Q: What is the target?

A: It is a Bacillales protein containing an OmpR/PhoB-type domain, and the sequence used may be just one domain of it. The site combines helices rich in arginine and lysine with loops bearing aromatic side chains.

Q: The target sequence is: MRRHHSSQSLENKIHIGEITILPESREVIVNNDHSVLLTPKEYDVFFLLAKHPQKAFERSDLLDKVWGYDFEGDARTVDQHIKNIREKLKKSGCTFNPIKTVWGLGYQIQRNSYER

The starting design, a 69-residue minibinder, is: SSRAIRLLDRAFRSIMRTMDRLIEEVRRLGGDSKEADKIVFDIEEIMSDIRLEYLDIRERIEELEEAAQ

The two are predicted to dock like this:
């Protein structure tokens, strides 16, 4: 029985400019070189945004989807996680802000350095 | 809402609008350059930090007003 050649699409990678998300291993890489150590919740927030690049998520939506509907925490928990993600990505060499604040609403992924 | 809260909310909105205009100006100066990207990133982080402090202050003013009743 012959072995099939694997293809790069088996990982279902997500690309956001300099950033690559590898869902199977839950890894985030900058410039194909620098692995970014995100906490489980930081990864879940970032991945959710990245899966829906055209959607601006309200803070309450992110809280419900990542922490669960019955989580009694403050929506500021989301803001702290977004802050941590941005700082870690910047420290790892990302030169653009991958998460746009949609003032008065919440957060949305920015596709690349040419978009606001 | 109280006068203190209204003043705080007004100040916050003014700061955010001005910072958005600053970002627009940085893009006019540097376009999509890496240098402009880095400056905009820093400005957006400052805006995020200001919002966190604003929410904290707002809550503390609300508590102060509640205690005064």
């Amino acid at each position: 029985m012959r072995r099939h050649h694997s293809s790069q699409s088996l990982e279902n990678k997500i690309h956001i400019g300099e950033i690559t998300i590898l869902p199977e291993s839950r890894e985030v890489i900058v410039n194909n070189d620098h692995s970014v150590l995100l906490t489980p919740k930081e990864y879940d927030v970032f991945f959710l945004l990245a899966k829906h690049p055209q959607k601006a998520f309200e803070r309450s939506d992110l809280l419900d989807k990542v922490w669960g509907y019955d989580f009694e925490g403050d929506a500021r928990t989301v803001d702290q996680h977004i802050k941590n993600i941005r700082e870690k990505l910047k420290k790892s060499g990302c030169t653009f802000n991958p998460i746009k604040t949609v003032w008065g609403l919440g957060y949305q992924i920015q596709r690349n350095s040419y978009e606001r | 809402s109280s006068r203190a809260i209204r003043l705080l909310d007004r100040a916050f909105r003014s700061i955010m609008r001005t910072m958005d205009r600053l970002i627009e100006e940085v893009r006019r100066l540097g376009g999509d350059s890496k240098e402009a990207d880095k400056i905009v990133f820093d400005i957006e982080e400052i805006m995020s930090d200001i919002r966190l402090e604003y929410l904290d202050i707002r809550e503390r003013i609300e508590e102060l007003e509640e205690a005064a009743q």

How do they meet?

A: The binder's first helix rests R13 and M16 against target W103. On its second helix, F41 lies against target R86, K90, F96 and N97, while acidic side chains pair with target K90, K83 and R76. Every structure and every change in binding here is computed, not measured. Each variant is compared with the baseline, meaning the best design so far.

Q: What happens with the binder swaps M16A, F41L and E45D?

A: Predicted affinity decreases. All three shrink side chains that touch the target: binder M16 at W103, F41 around F96, and E45 at K90. Lost reach is a plausible cause, but the variant cannot be placed reliably on the target, so its contacts are unknown.

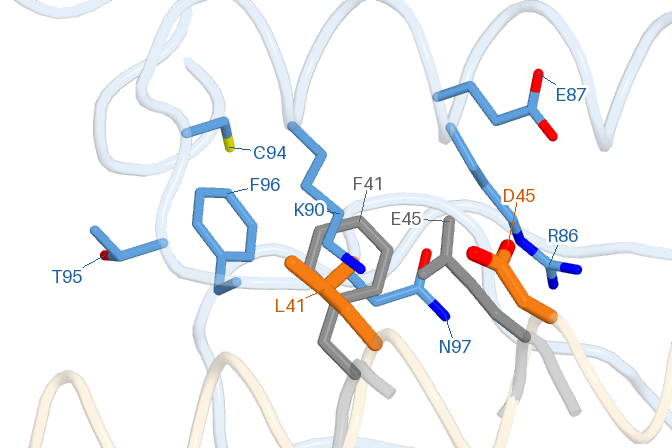
F41L and E45D near target R86, K90 and F96, with old side chains gray, new ones orange and target residues blue. Each close-up shows one of several predicted models, with close polar atoms joined by dashes; some don't hold up in repeat predictions, and the text doesn't count them.

Q: What about F41Y, L52F and L55I?

A: This variant is a poorer predicted binder. In the baseline, L52 grazes target D79, Q80 and K83, and L55 leans on target R76. The swaps add a hydroxyl, a ring and a branch near the backbone, but with no dependable complex, none can be singled out.

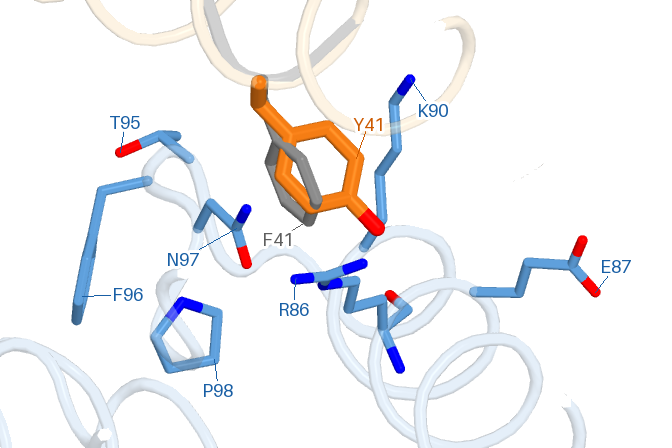
F41Y overlaid on the baseline's pose, beside target R86, K90 and F96.

Q: And D32E, F41L, L55I and D56R?

A: Together they are expected to hurt. Binder D32, in a loop, touches target Y114, and binder D56 lies near target R76. An arginine at 56 might repel R76, although the new arrangement is uncertain.

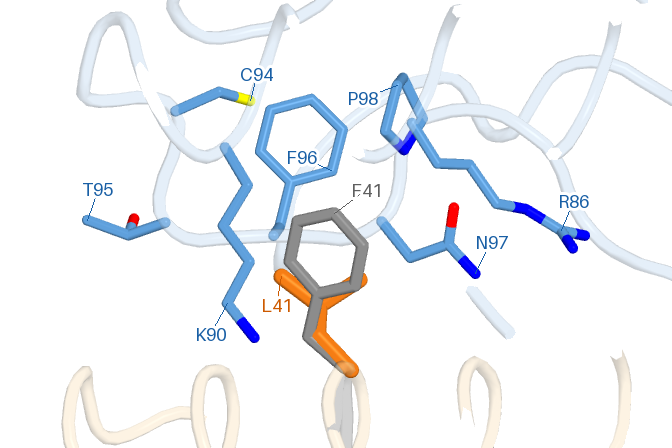
F41L overlaid on the baseline's pose, near target K90, F96 and N97.

Q: How do F41Y, R51W and E59Q fare?

A: The result is expected to be a weaker binder. Baseline R51 sits near the like-charged target R59, but also forms a salt bridge with D79 and a hydrogen bond to Y107. Binder E59 pairs with target R76. Neutral replacements cannot keep those salt bridges, and the model leaves open what they do instead.

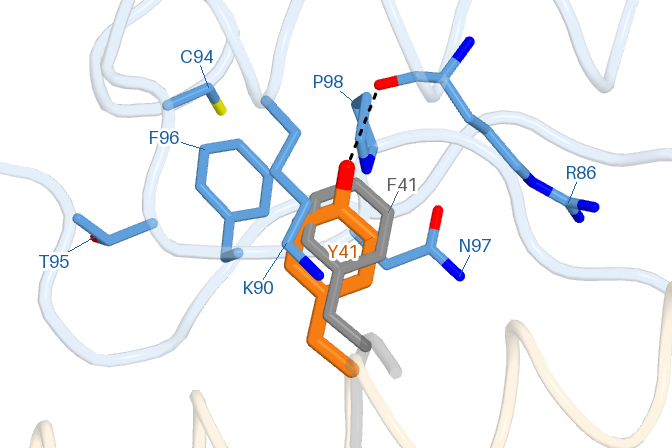
F41Y among target R86, K90, F96 and N97.

Q: What do K38Y and D42E do?

A: They lower predicted affinity. Binder K38 lies against target T95, and binder D42 pairs with target K90. A bulky ring or a longer acid may fit poorly here, but no trustworthy pose shows which.

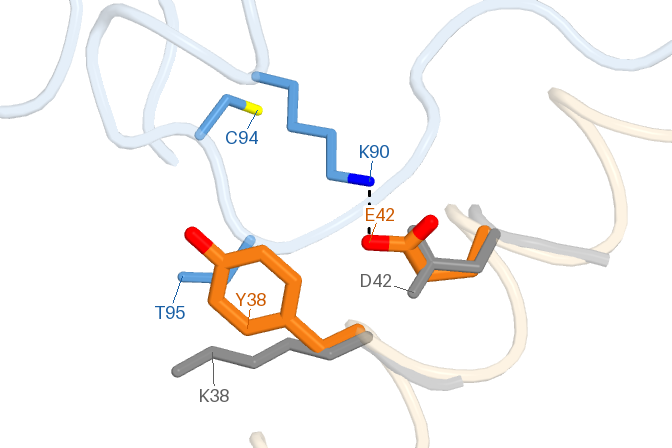
K38Y and D42E beside target K90, C94 and T95.

Q: And L55F with E59Y?

A: The pair is expected to hurt. Both original residues meet target R76, the leucine by packing and the glutamate by charge. Aromatic rings can stack on arginine, but this variant has no clear placement to suggest that they do.

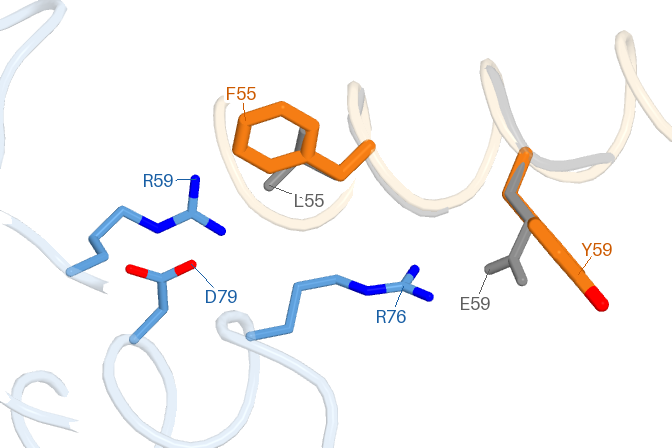
L55F and E59Y overlaid on the baseline's pose, near target R59, R76 and D79.

Q: What comes of K38A with F41W?

A: It makes a poorer predicted binder. Alanine removes the side chain resting on target T95, while tryptophan enlarges the ring facing target R86, K90 and F96. Their new contacts are unresolved.

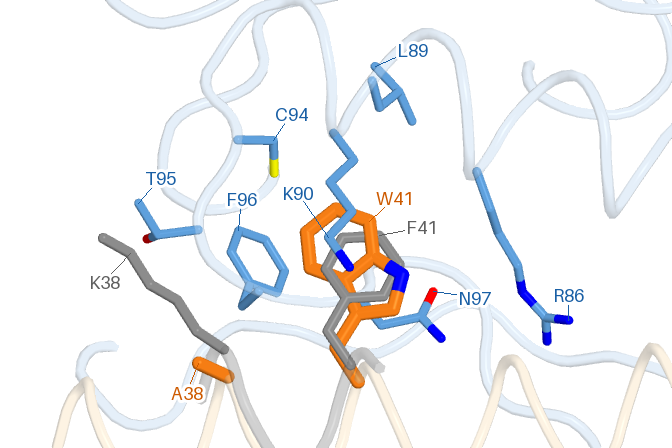
F41W and K38A near target R86, K90, T95 and F96.

Q: And R13H with F41W?

A: Predicted affinity decreases again, with no settled binding geometry. Histidine may not reach target W103 as binder R13 does. F41W is common to this variant and the previous one, but neither tests it alone.

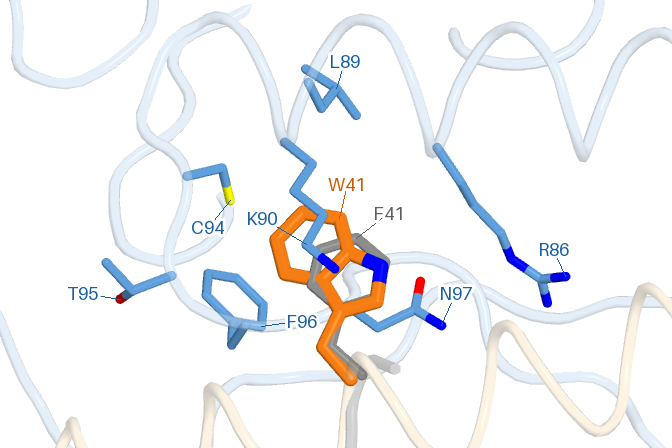
F41W beside target R86, L89, K90 and F96.

Q: What about F41W, M47Q and R51N?

A: This variant is expected to be a stronger binder, and it becomes the baseline. W41 keeps the phenylalanine's contacts and extends to target C94, T95 and P98. Q47 reaches target W103, where methionine had no lasting contact. N51 gives up target D79 and Y107 to lie against T101 and W103 and hydrogen-bond to the G104 backbone.

Elsewhere, binder S48 bonds to target R86 and binder D56 pairs with target R76, while binder R13, K38 and E44 lose packing. Since F41W also appears in poorer variants, its partners seem to matter, perhaps through the new backbone bond and relief of repulsion from target R59.

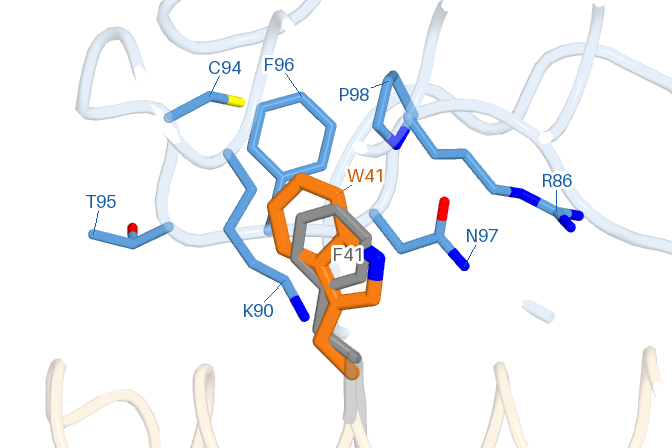
F41W with target R86, K90 and C94 through P98.

Q: From there, what do D37T, E45R, Q47M and D56S do?

A: Predicted affinity decreases sharply. Baseline D37 touches target T95 and bonds to S113, Q47 meets target W103, and D56 pairs with target R76. E45R also brings positive charge toward target R86 and K90. Stripping acids from opposite a basic surface is a likely cost, though no reliable structure confirms it.

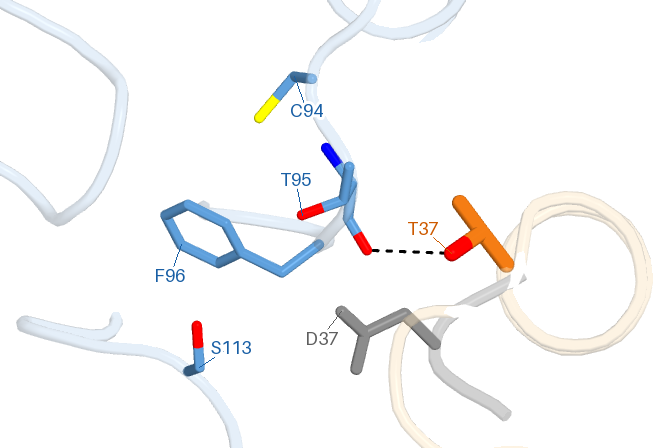
D37T near target T95, F96 and S113.

Q: How about R27Q, N51I and D56Y?

A: They give a poorer predicted binder. Baseline R27 hydrogen-bonds to target S113. Isoleucine cannot reproduce N51's side-chain bond to target G104, nor tyrosine D56's salt bridge to target R76. These polar links may matter, but the variant's position is too uncertain to tell.

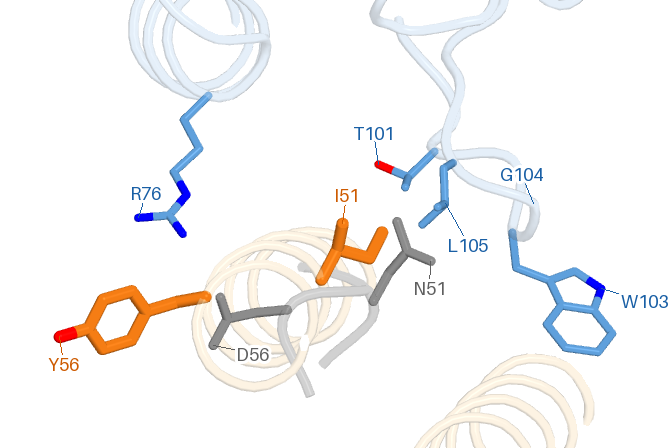
N51I and D56Y with target R76, T101, W103 and G104.

Q: And E44L, Q47Y and E59Y?

A: These are expected to hurt a great deal. Leucine cannot make binder E44's hydrogen bond to target N97, and tyrosine at 47 may crowd target W103. Binder E59 only brushes target R76 in this baseline. No credible complex emerges to separate the effects.

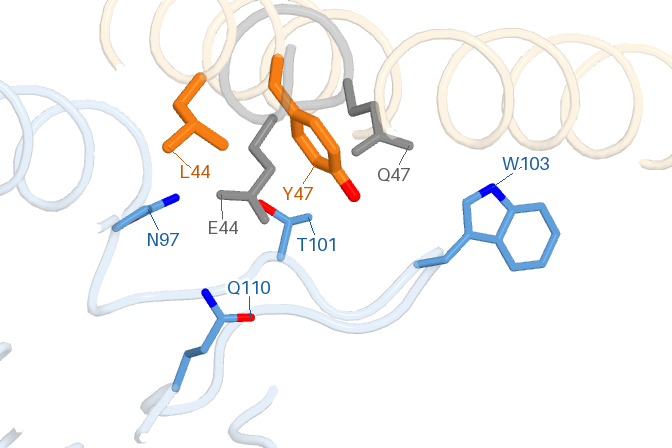
E44L and Q47Y near target N97, T101 and W103.

Q: What happens with T18S and L52A?

A: Predicted affinity increases greatly, and both swaps are carried forward. Position 18, in the first helix, has no steady target contact before or after. L52 presses on target D79, whereas alanine only skims R59, R76 and D79.

Binder D20 now meets target W103 as Q47 loses that packing, binder Y54 reaches target G104, and binder D56 adds a salt bridge to target R59. Removing a greasy bulge from a charged patch may let the helices settle, though T18S could contribute too.

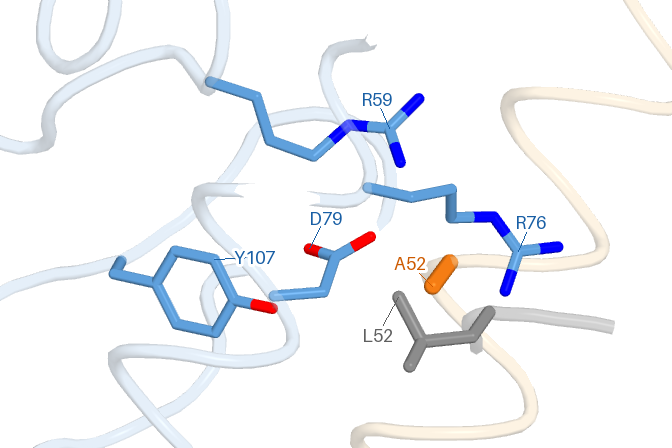
L52A beside target R59, R76, D79 and Y107.

Q: What of D32G, A52I, E53L and D56E?

A: The variant is expected to be a weaker binder. G32 loses the hydrogen bond to target Y114, L53 loses the salt bridge to target R76, and E56 keeps R76 but lets go of R59. I52 restores bulk against target D79, and binder Y54 leaves target G104. Binder R27 bonds to the target S113 backbone but approaches the like-charged R116. The pattern fits a preference for a small residue at 52, without isolating it.

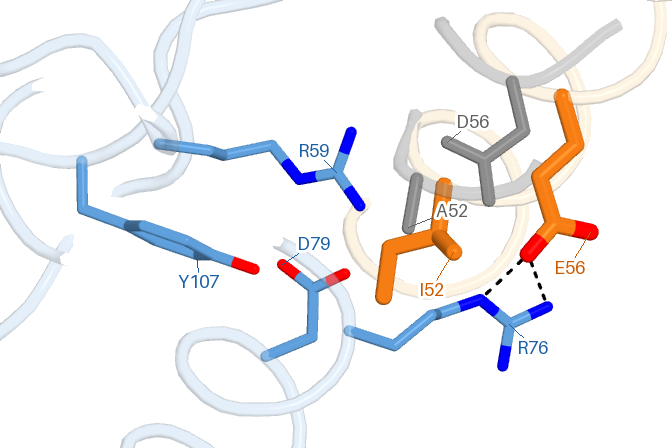
D56E and A52I with target R59, R76 and D79.

Q: And D37E, E45D, Q47K and Y54H?

A: That is a far poorer predicted binder. Positions 37 and 47 stay marginal, and D45 trades packing on target R86 for a salt bridge while keeping K90. Y54's contact with target G104 gives way to H54 packing and hydrogen-bonding on W103, which gains binder R13 and loses binder D20. These exchanges do not readily explain so large a drop.

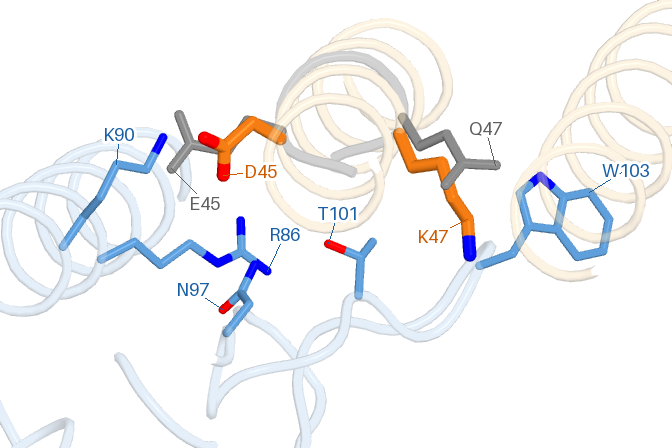
E45D and Q47K near target R86, K90, T101 and W103.

Q: How do S1P, R13F, D37N and K38A fare?

A: They are expected to help, and all four enter the baseline. F13 lies against target W103, whereas R13 had no steady contact in the preceding baseline. Positions 1 and 38 stay off the target, and 37 still just grazes target T95. Aromatic packing is the most visible explanation, but F13 is not tested alone.

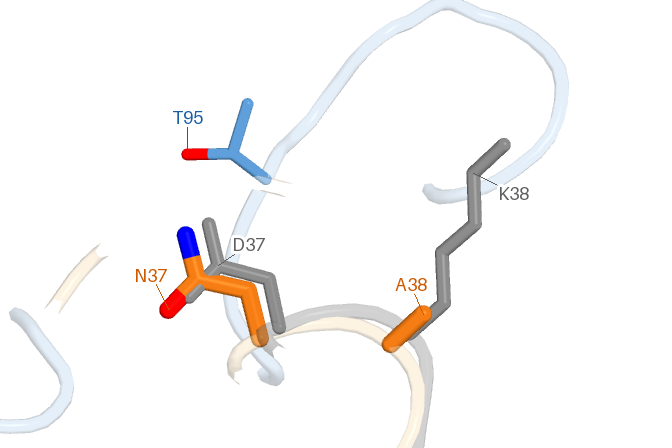
D37N and K38A beside target T95.

Q: What about M16A, R17K, N51T and E53D?

A: Predicted affinity decreases steeply. A16 still touches target W103, but K17 loses the arginine's contact there. T51 keeps only target T101, giving up W103 and the G104 backbone bond, and D53 loses a faint touch on target R76. Binder Q47 returns to W103 as D20 leaves, and binder D56 loses packing on R76. A looser hold around W103 may be the main cost.

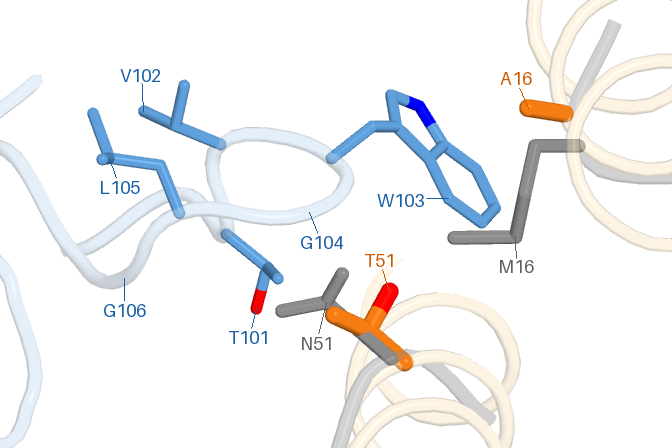
N51T and M16A with target T101, W103 and G104.

Q: And M16V with L55Q?

A: This is expected to be a much weaker binder. L55 rests on target R59 and G104, which the polar glutamine scarcely reaches. V16 stays on target W103, but binder F13, R17 and D20 all come away from it. New contacts from binder Q47 to W103 and from binder N51 to the target V102 backbone apparently do not compensate. Either swap could drive the shift.

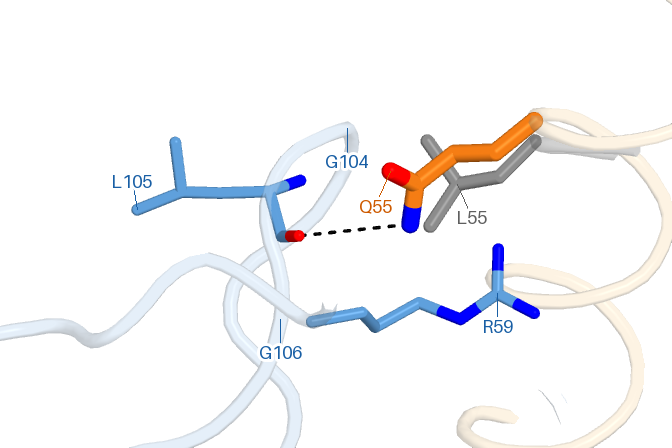
L55Q near target R59, G104, L105 and G106.

Q: Which design comes out best overall?

A: The one carrying S1P, R13F, T18S, D37N, K38A, F41W, M47Q, R51N and L52A. It is a far better predicted binder than the start, with a confidently modelled interface.

Its sequence is: PSRAIRLLDRAFFSIMRSMDRLIEEVRRLGGDSKEANAIVWDIEEIQSDINAEYLDIRERIEELEEAAQ

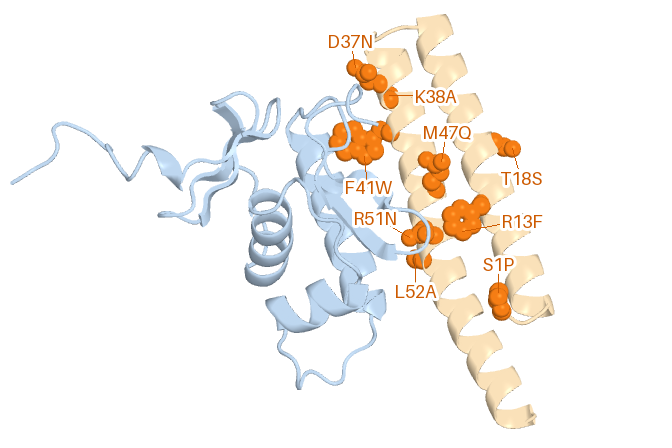
The whole final complex, with the target pale blue, the binder pale orange and side chains that differ from the start as orange spheres.

Q: So what does this target want from a binder?

A: The predictions favor surrounding target W103 with the first helix's F12, F13, M16, R17 and D20, mostly aromatic or long side chains. On the second helix, they favor tryptophan at 41 against target R86, K90 and the C94 to P98 loop, a gain seen only alongside M47Q and R51N. Asparagine at 51 supplies a bond to the target G104 backbone, with binder Y54 and L55 packing nearby and a small residue at 52.

They also favor acids opposite the target's basic residues: binder D20 and E44 with R116, D42 with K90, D49 with K83, and D56 with R59 and R76. Binder S48 adds hydrogen bonds to target R86 and T101.

They disfavor shortening M16, replacing N51 or L55, adding bulk at 52, and changing the aspartate at 56. Because every variant combines swaps, these preferences are inferred from groups of changes.